The target is a Cyanovirin-N domain-containing protein from Moorena.

Target sequence: MLNKLSILSVATIASITINQGLAYAGFGDGGSTGWNAVSSNSQSSCANKALEKMTTFVNNGDVQFVPGWKSRFKIGNTVILNVLCSPDGNYVTVSVFCINDCSSRTIGLRKRIDGAMNW

Starting nanobody, numbered sequentially along the chain: EVQLVESGGGLVQAGGSLRLSCAASGFTSSVLLYYWYRQAPGKQRVVVASILFSGSIWYSNSVKGRFTISRDNAKNTVYLQMNSLKPEDTAVYYCARYDFPGYSHSEHWGQGTQVTVSS

Predicted structure:
Amino acid sequence: MLNKLSILSVATIASITINQGLAYAGFGDGGSTGWNAVSSNSQSSCANKALEKMTTFVNNGDVQFVPGWKSRFKIGNTVILNVLCSPDGNYVTVSVFCINDCSSRTIGLRKRIDGAMNW
Amino acid sequence: EVQLVESGGGLVQAGGSLRLSCAASGFTSSVLLYYWYRQAPGKQRVVVASILFSGSIWYSNSVKGRFTISRDNAKNTVYLQMNSLKPEDTAVYYCARYDFPGYSHSEHWGQGTQVTVSS
Repeated sequence: MLNKLSILSVATIASITINQGLAYAGFGDGGSTGWNAVSSNSQSSCANKALEKMTTFVNNGDVQFVPGWKSRFKIGNTVILNVLCSPDGNYVTVSVFCINDCSSRTIGLRKRIDGAMNW
Repeated sequence: EVQLVESGGGLVQAGGSLRLSCAASGFTSSVLLYYWYRQAPGKQRVVVASILFSGSIWYSNSVKGRFTISRDNAKNTVYLQMNSLKPEDTAVYYCARYDFPGYSHSEHWGQGTQVTVSS
């Protein structure tokens, strides 16, 4: 009887540890699109045009502005999305970083935003 | 410091018109976005219309064809012409401006102006 109680106690501790370890095994996730060729004369002109495109997504509630940044956006408190121009302003890429796995909705939104980065 | 002052709110009967004004003072950047928001009692604040530094304009579906946003750069003033007003348009209307000087971002709000549409 004592050995069975000791085994149950160890199994309970191990189960708690394994579950806490699995919760701590949460991984960052994300990705970027390829580079979209665009027609801009400078990085700043590209950034301003990308901001213009992004305001539709902001206004629809898909993303929010991040204070202090022109090219960075957020979804709640768990996803960062960047719309970055190349230094010559001729290419745009869309990237995301998710604290946990990116949802299919987040991945779909990245694709929609990527499709809007044309001019 | 940037200050925004709304005016032009009031009581109006359904089908009537109002023109809201948002006078800005203080620093101005070349990359800025003007927004009109509204907040009905017990509801979340929502975007009604926006006008970008490029002149591009956006309207929510609930106000398209009835509301017109415009700006007068010489007066640093943004307007919201509200026609064919409905009881559902009753809210506090807020003017907001987002300034993007270089890589930084600042957000400025007025105190709001009450619009009441009676049936």

All the complexes described here are computed models, and the binding outcomes are predictions drawn from them rather than measurements.

The first variant makes two swaps, V31E and F100W. Val31, in the binder's CDR1, only grazes target Asn48 and Leu51, while Phe100 in CDR3 rests against target Leu51, Phe65 and Lys70. The predicted effect on affinity is severely detrimental, so the starting sequence remains the working design. The model finds no reliable placement for the variant. A carboxylate near a hydrophobic patch could be costly, and so could an oversized indole, but the two cannot be separated here.

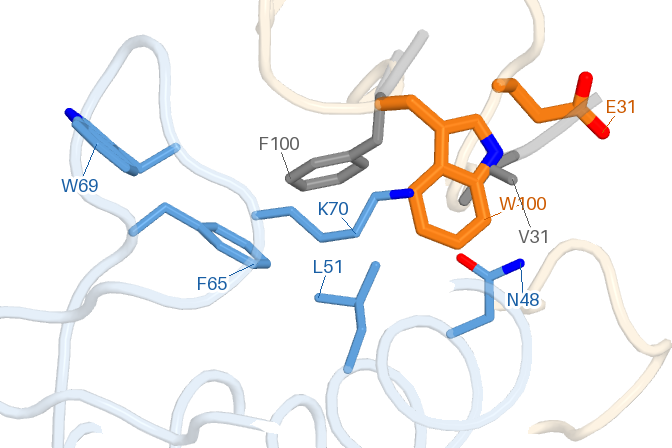
F100W and V31E laid onto the earlier design's pose, with old side chains in gray, new ones in orange, and target Asn48, Leu51, Phe65 and Lys70 in blue. These views use one predicted model apiece and draw its polar contacts as dashes; the text follows the consensus of the predictions, so the two can differ.

L33V shortens a CDR1 side chain that lies against Thr55, on a target helix. With this swap in place, the binder is predicted to bind better, and the variant becomes the working design. Val33 hardly reaches Thr55, but contacts appear elsewhere: binder Val31 meets target Lys70, binder Tyr35 meets target Phe65, and binder Phe100 meets target Gly68. The smaller side chain probably lets the surrounding loops settle closer.

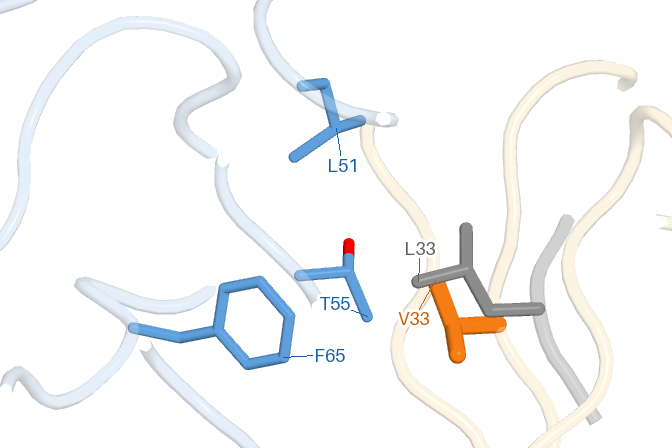
L33V with target Leu51, Thr55 and Phe65.

G102I puts a branched side chain on a CDR3 glycine whose backbone currently hydrogen-bonds to that of target Gly68. This variant is expected to bind far more weakly than the working design and is set aside. It has no dependable bound geometry. Where two main chains come this close, isoleucine may not fit, or its β-branch may disfavor the conformation the loop needs.

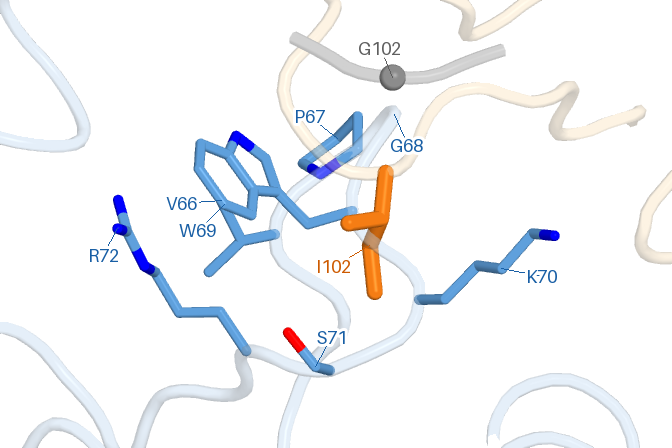
G102I laid onto the earlier design's pose, beside target residues Val66 through Arg72.

S54R and Y98W alter different loops. Ser54 in CDR2 hydrogen-bonds to target Glu52, and Tyr98 in CDR3 leans on target Phe65. In the prediction the pair seems to hurt binding badly, and neither swap is kept. No convincing complex emerges. Arginine might look a natural partner for glutamate, but it is much longer than the serine that already reaches it, and tryptophan could crowd Phe65. Either change might be responsible.

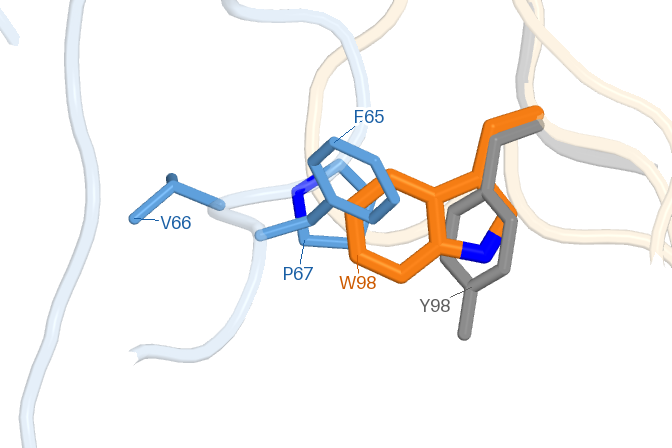
Y98W laid onto the earlier design's pose, with target Phe65, Val66 and Pro67.

Next come W58Y and S104T. Trp58 in CDR2 covers target Asn59, whereas Ser104 in CDR3 just brushes target Pro67. The sequence containing both is predicted to bind much more loosely, so the working design stands. The pose is too uncertain to read contacts from. Both swaps are chemically conservative, yet tyrosine offers less surface than an indole, and threonine adds a branch next to the loop's backbone.

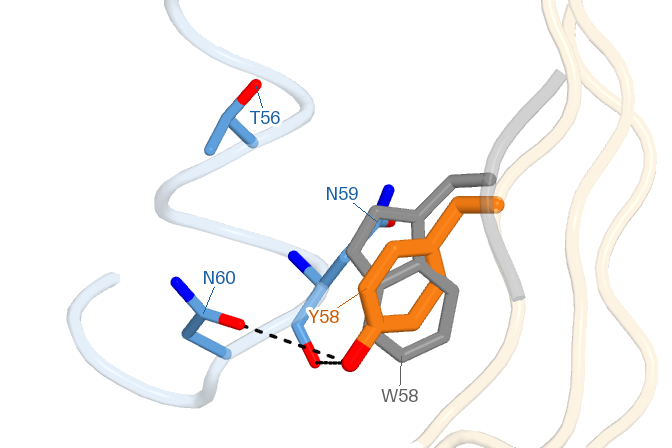
W58Y with target Thr56, Asn59 and Asn60.

Y35T and L52V both trim side chains. Tyr35 in CDR1 hydrogen-bonds to target Asn59 and lies against it and Phe65; Leu52 in CDR2 sits on target Glu52 and Thr55. Little effect on affinity is expected, and the working design stays as it is. Thr35 scarcely reaches Asn59, and binder Ser50 loses its hydrogen bond to that residue, while Val52 keeps both of the leucine's partners. Gains elsewhere may compensate: binder Phe53 meets target Leu51, and binder Trp58 touches target Thr56 and hydrogen-bonds to Asn60.

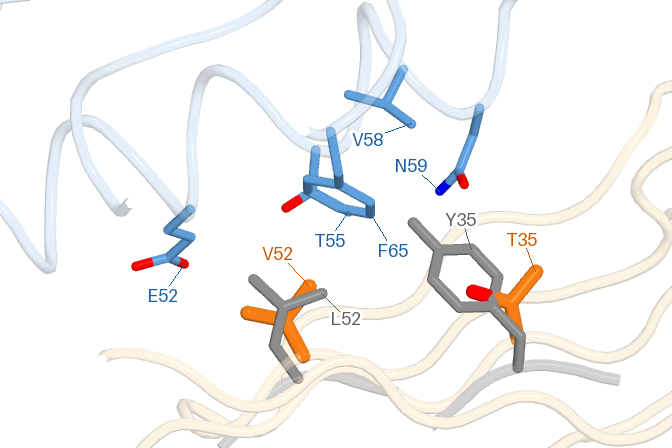
Y35T and L52V with target Glu52, Thr55, Asn59 and Phe65.

F100L and G102V both fall in CDR3. Phe100 at this point contacts target Leu51, Phe65, Gly68, Trp69 and Lys70, and Gly102 makes its main-chain bond to target Gly68. With these swaps, the binder is modelled as binding far worse, and they are dropped. The model cannot settle on a pose. Valine may repeat the trouble that β-branched isoleucine had at 102, though losing the well-surrounded aromatic ring could matter as well.

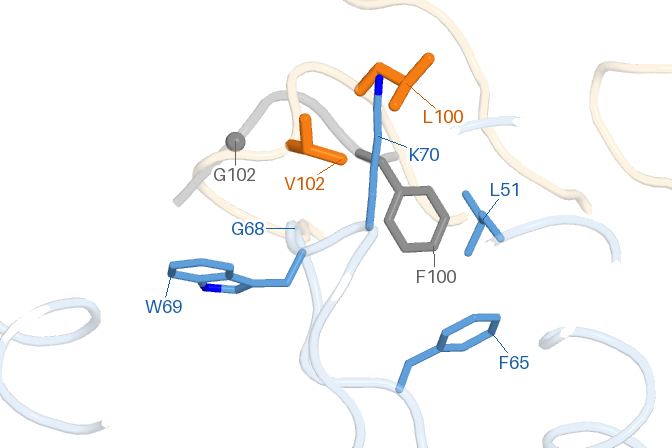
F100L and G102V laid onto the earlier design's pose, with target Leu51, Phe65, Gly68, Trp69 and Lys70.

L32Y and F53W enlarge two side chains. Leu32 in CDR1 has no consistent contact with the target, and Phe53 in CDR2 rests on target Asn48. The variant is expected to bind more strongly than the working design and takes its place. Trp53 extends along the target helix over Asn48, Leu51 and Glu52, while Tyr32 still finds no steady partner. Binder Val33 closes onto target Thr55 and binder Trp58 bonds to target Asn60, although binder Val31 leaves target Lys70 and binder Phe100 leaves target Gly68 and Trp69. The broader indole is a plausible explanation, but Tyr32 could contribute indirectly.

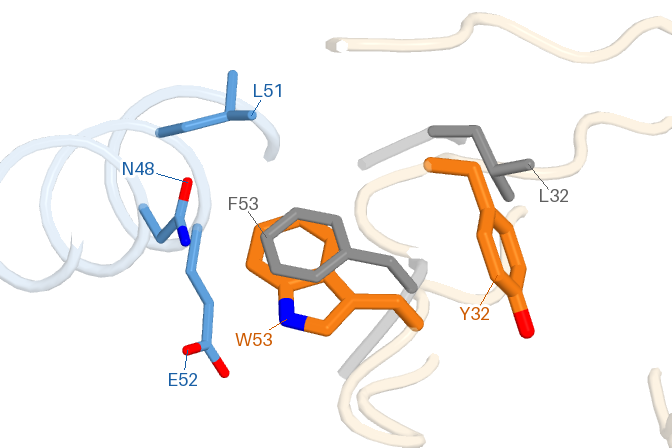
F53W and L32Y with target Asn48, Leu51 and Glu52.

W53R and W58H replace both CDR2 tryptophans, the first spanning target Asn48, Leu51 and Glu52, the second covering target Asn59 and bonding to Asn60. Together they seem to do great harm to predicted binding, so the tryptophans stay. No trustworthy pose remains. More polar side chains probably substitute poorly for broad rings laid against a helix, though the share of each swap is unknown.

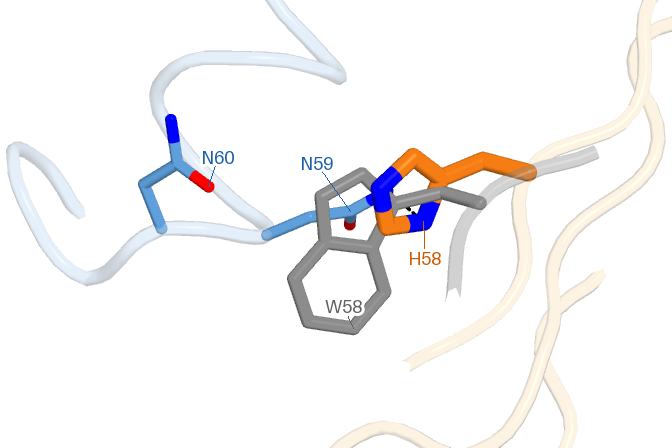
W58H with target Asn59 and Asn60.

V31I is paired with H105M. Binder Val31 now sits against target Asn48; His105 in CDR3 hydrogen-bonds to the backbone of target Val66 and touches Pro67 and Gly68. The resulting sequence is predicted to bind more tightly, and both swaps enter the working design. Ile31 keeps the Asn48 contact. Met105 lies among target Phe65, Val66, Pro67 and Trp69, with its backbone bonded to that of Gly68. A flexible, nonpolar chain would suit this largely hydrophobic loop, although the gain belongs to the pair.

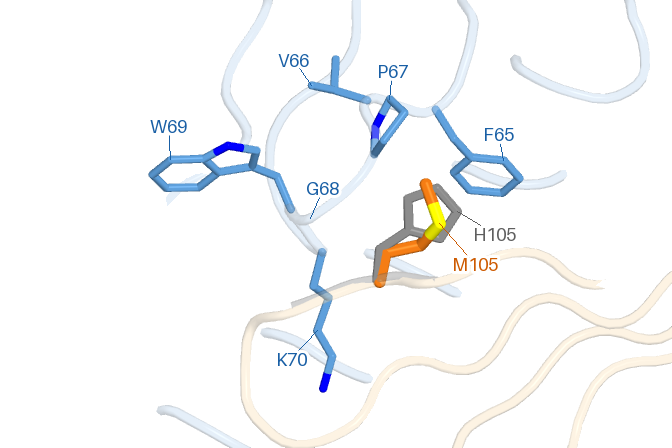
H105M with target residues Phe65 through Lys70.

S104T now appears alone, at a point when binder Ser104 hydrogen-bonds to the backbone of target Gly68. No appreciable effect on affinity is expected, and serine is retained. Thr104 gives up the bond and only skims target Gly68, Trp69 and Lys70, so the bond appears dispensable. This also points toward W58Y as the problem in the earlier pairing, with the caveat that the surrounding sequence has since changed.

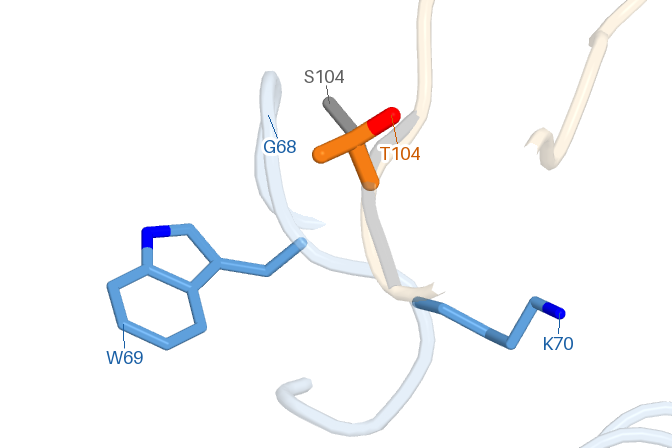
S104T with target Gly68, Trp69 and Lys70.

G102A and Y103W change neighbors in CDR3. Both now bond to target Lys70 through their backbones, and Tyr103 also lies on target Ser44 and Ala47, hydrogen-bonding to the Ser44 main chain. With both swaps in place, the binder is predicted to bind about the same, and neither is adopted. The Lys70 bonds survive. Trp103 trades the Ser44 hydrogen bond for contact with target Gln43, and the binder's framework Val47 loses touch with target Asn59. Position 102 apparently has room for a methyl group, at least in this setting.

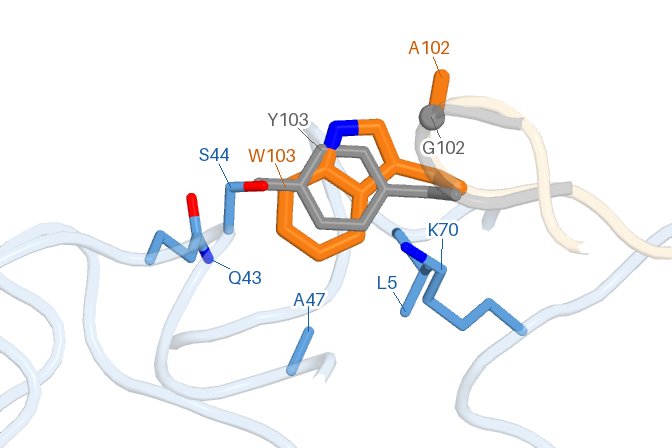
Y103W and G102A with target Gln43, Ser44, Ala47 and Lys70.

V33L and L52N change two binder residues that rest on target Thr55, with Leu52 also covering target Glu52. This variant is expected to bind more weakly than the working design and is not kept. Leu33 reaches target Phe65 as well as Thr55, but Asn52 retains only a glancing contact with Glu52, and binder Val47 leaves target Asn59. Leucine was already the poorer option at 33, and a polar amide at 52 may add to the cost by giving up packing that valine preserved.

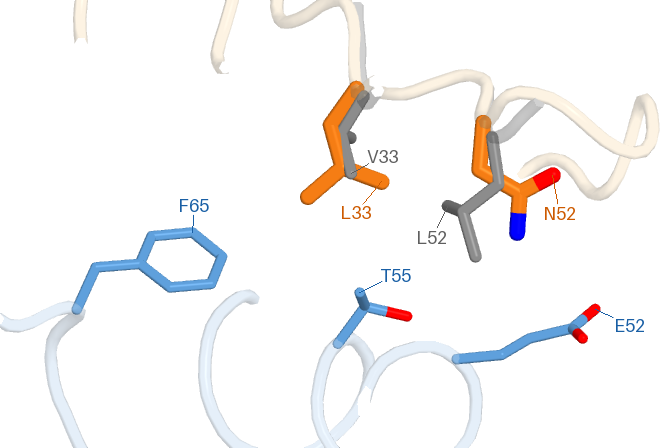
V33L and L52N with target Glu52, Thr55 and Phe65.

Y35W comes with S56D. Binder Tyr35 bonds to target Asn59 and lies against it and Phe65, while Ser56 in CDR2 hydrogen-bonds to target Glu52. The combination seems to hurt modelled binding severely and is discarded. Trp35 keeps the Asn59 bond and the Phe65 contact, but Asp56 places a negative charge beside Glu52. In CDR3, Met105 gains packing against target Gly68 as Ser104 loses its bond there. Repulsion between the carboxylates is the readiest explanation, though the bulk of Trp35 may also count.

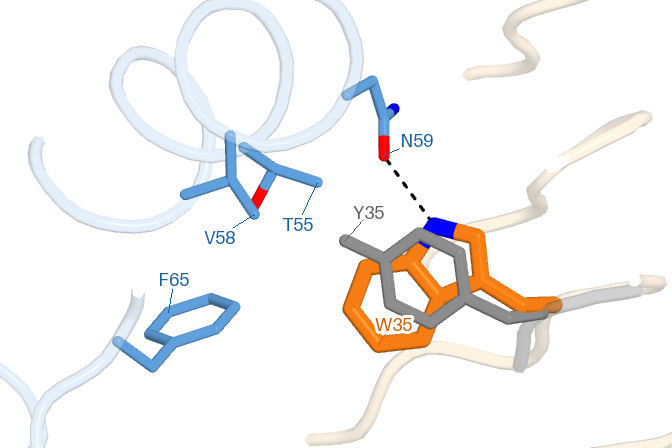
Y35W with target Thr55, Val58, Asn59 and Phe65.

S54Y changes the other binder serine that hydrogen-bonds to target Glu52. The sequence carrying it is predicted to bind more loosely, so Ser54 stays. Tyr54 still bonds to Glu52 and even packs against it. However, binder Ser56 loses its own bond to Glu52, binder Trp58 its bond to target Asn60, and binder Val47 its contact with target Asn59. Accommodating the ring probably displaces its neighbors, costing more than it gains.

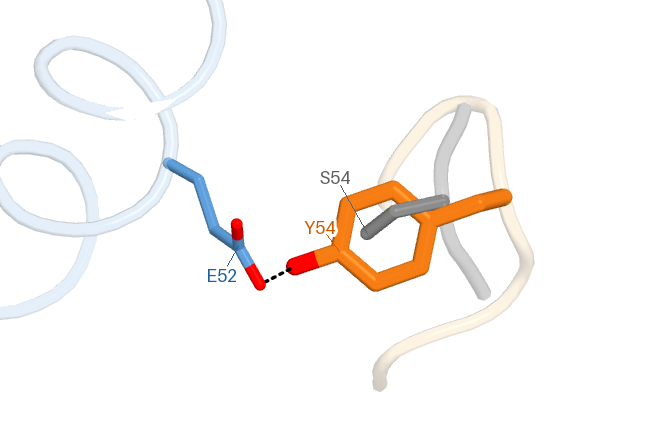
S54Y with target Glu52.

I31V and F100L reduce two binder side chains. Ile31 contacts target Asn48; Phe100 sits against target Leu51, Phe65 and Lys70 and bonds to Lys70 through its backbone. The computed effect on affinity is strongly detrimental, and the working design is unchanged. Val31 only grazes Asn48 and Leu51, and Leu100 keeps Leu51 and Phe65 but loses Lys70. Binder Gly102 also loses its bond to Lys70, and binder Tyr103 comes away from target Ser44. Since earlier working designs carried Val31, the likelier cause is loss of a ring that braces CDR3, though F100L is not isolated here.

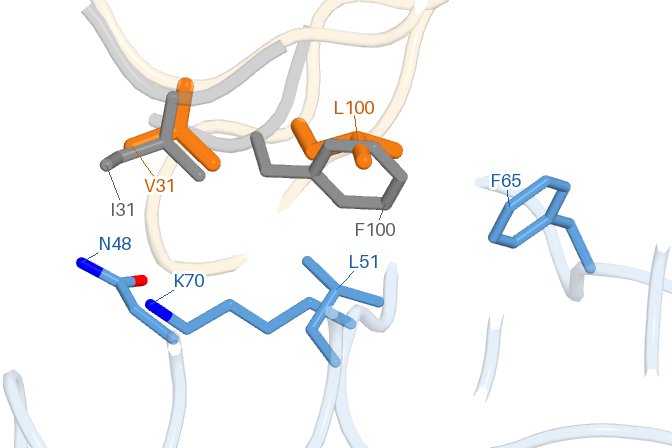
F100L and I31V with target Asn48, Leu51, Phe65 and Lys70.

M105L replaces the binder methionine that lies among target Phe65, Val66, Pro67 and Trp69 and pairs its backbone with Gly68. With leucine there, the binder is predicted to bind worse, and methionine is kept. Leu105 holds the backbone bond and touches Phe65 and Gly68, but misses Val66, Pro67 and Trp69. Binder Phe100 loses its bond to target Lys70, and binder Tyr103 leaves target Ser44. Hydrophobicity alone seems insufficient; the reach and flexibility of an unbranched chain probably matter too.

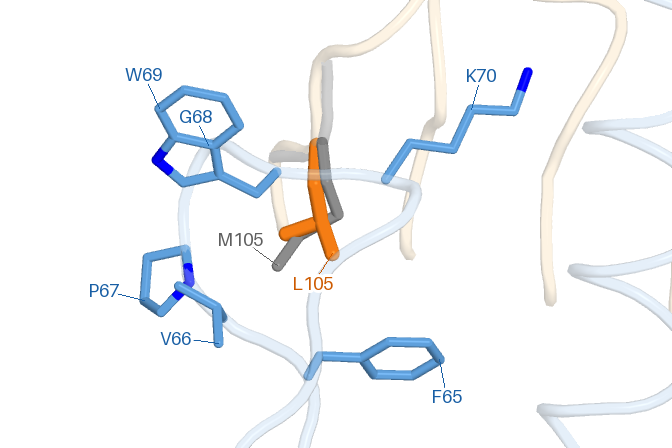
M105L with target residues Phe65 through Lys70.

The best design overall carries V31I, L32Y, L33V, F53W and H105M. It is predicted to bind far better than the starting nanobody, and its interface is modelled with confidence.

Final sequence: EVQLVESGGGLVQAGGSLRLSCAASGFTSSIYVYYWYRQAPGKQRVVVASILWSGSIWYSNSVKGRFTISRDNAKNTVYLQMNSLKPEDTAVYYCARYDFPGYSMSEHWGQGTQVTVSS

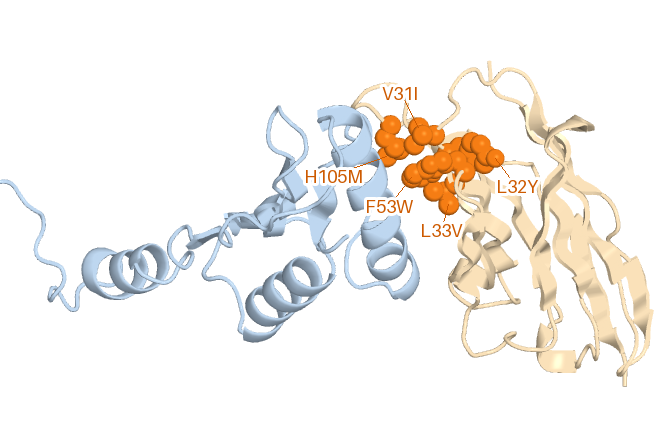
The whole final complex, with the target in pale blue, the binder in pale orange, and side chains that differ from the start as orange spheres.

Along the target's helical surface from Asn48 to Asn60, the predictions favor broad aromatics with modest aliphatic residues among them. Binder Trp53 covers target Asn48, Leu51 and Glu52, and binder Trp58 engages target Asn59 and Asn60. Over target Thr55, the binder fares best with valine at 33 and a nonpolar residue at 52, while its Ile31 sits on target Asn48. Target Glu52 is best served by small hydroxyl side chains at binder positions 54 and 56. Binder Tyr35 and Ser50 bond to target Asn59, though their bonds appear replaceable by other contacts.

On the target loop from Phe65 to Lys70, the predictions favor a CDR3 with Tyr98 and Phe100 against target Phe65, glycine or alanine at 102, an aromatic at 103 and a long, flexible methionine at 105, with main-chain hydrogen bonds to target Gly68 and Lys70. Position 104 accepts serine or threonine. The models argue most directly against β-branching at binder position 102, bulk at 54, and leucine at 33 or 105. On the less certain evidence of paired swaps, they also discourage replacing Phe100 or either CDR2 tryptophan, and placing an acidic side chain beside target Glu52.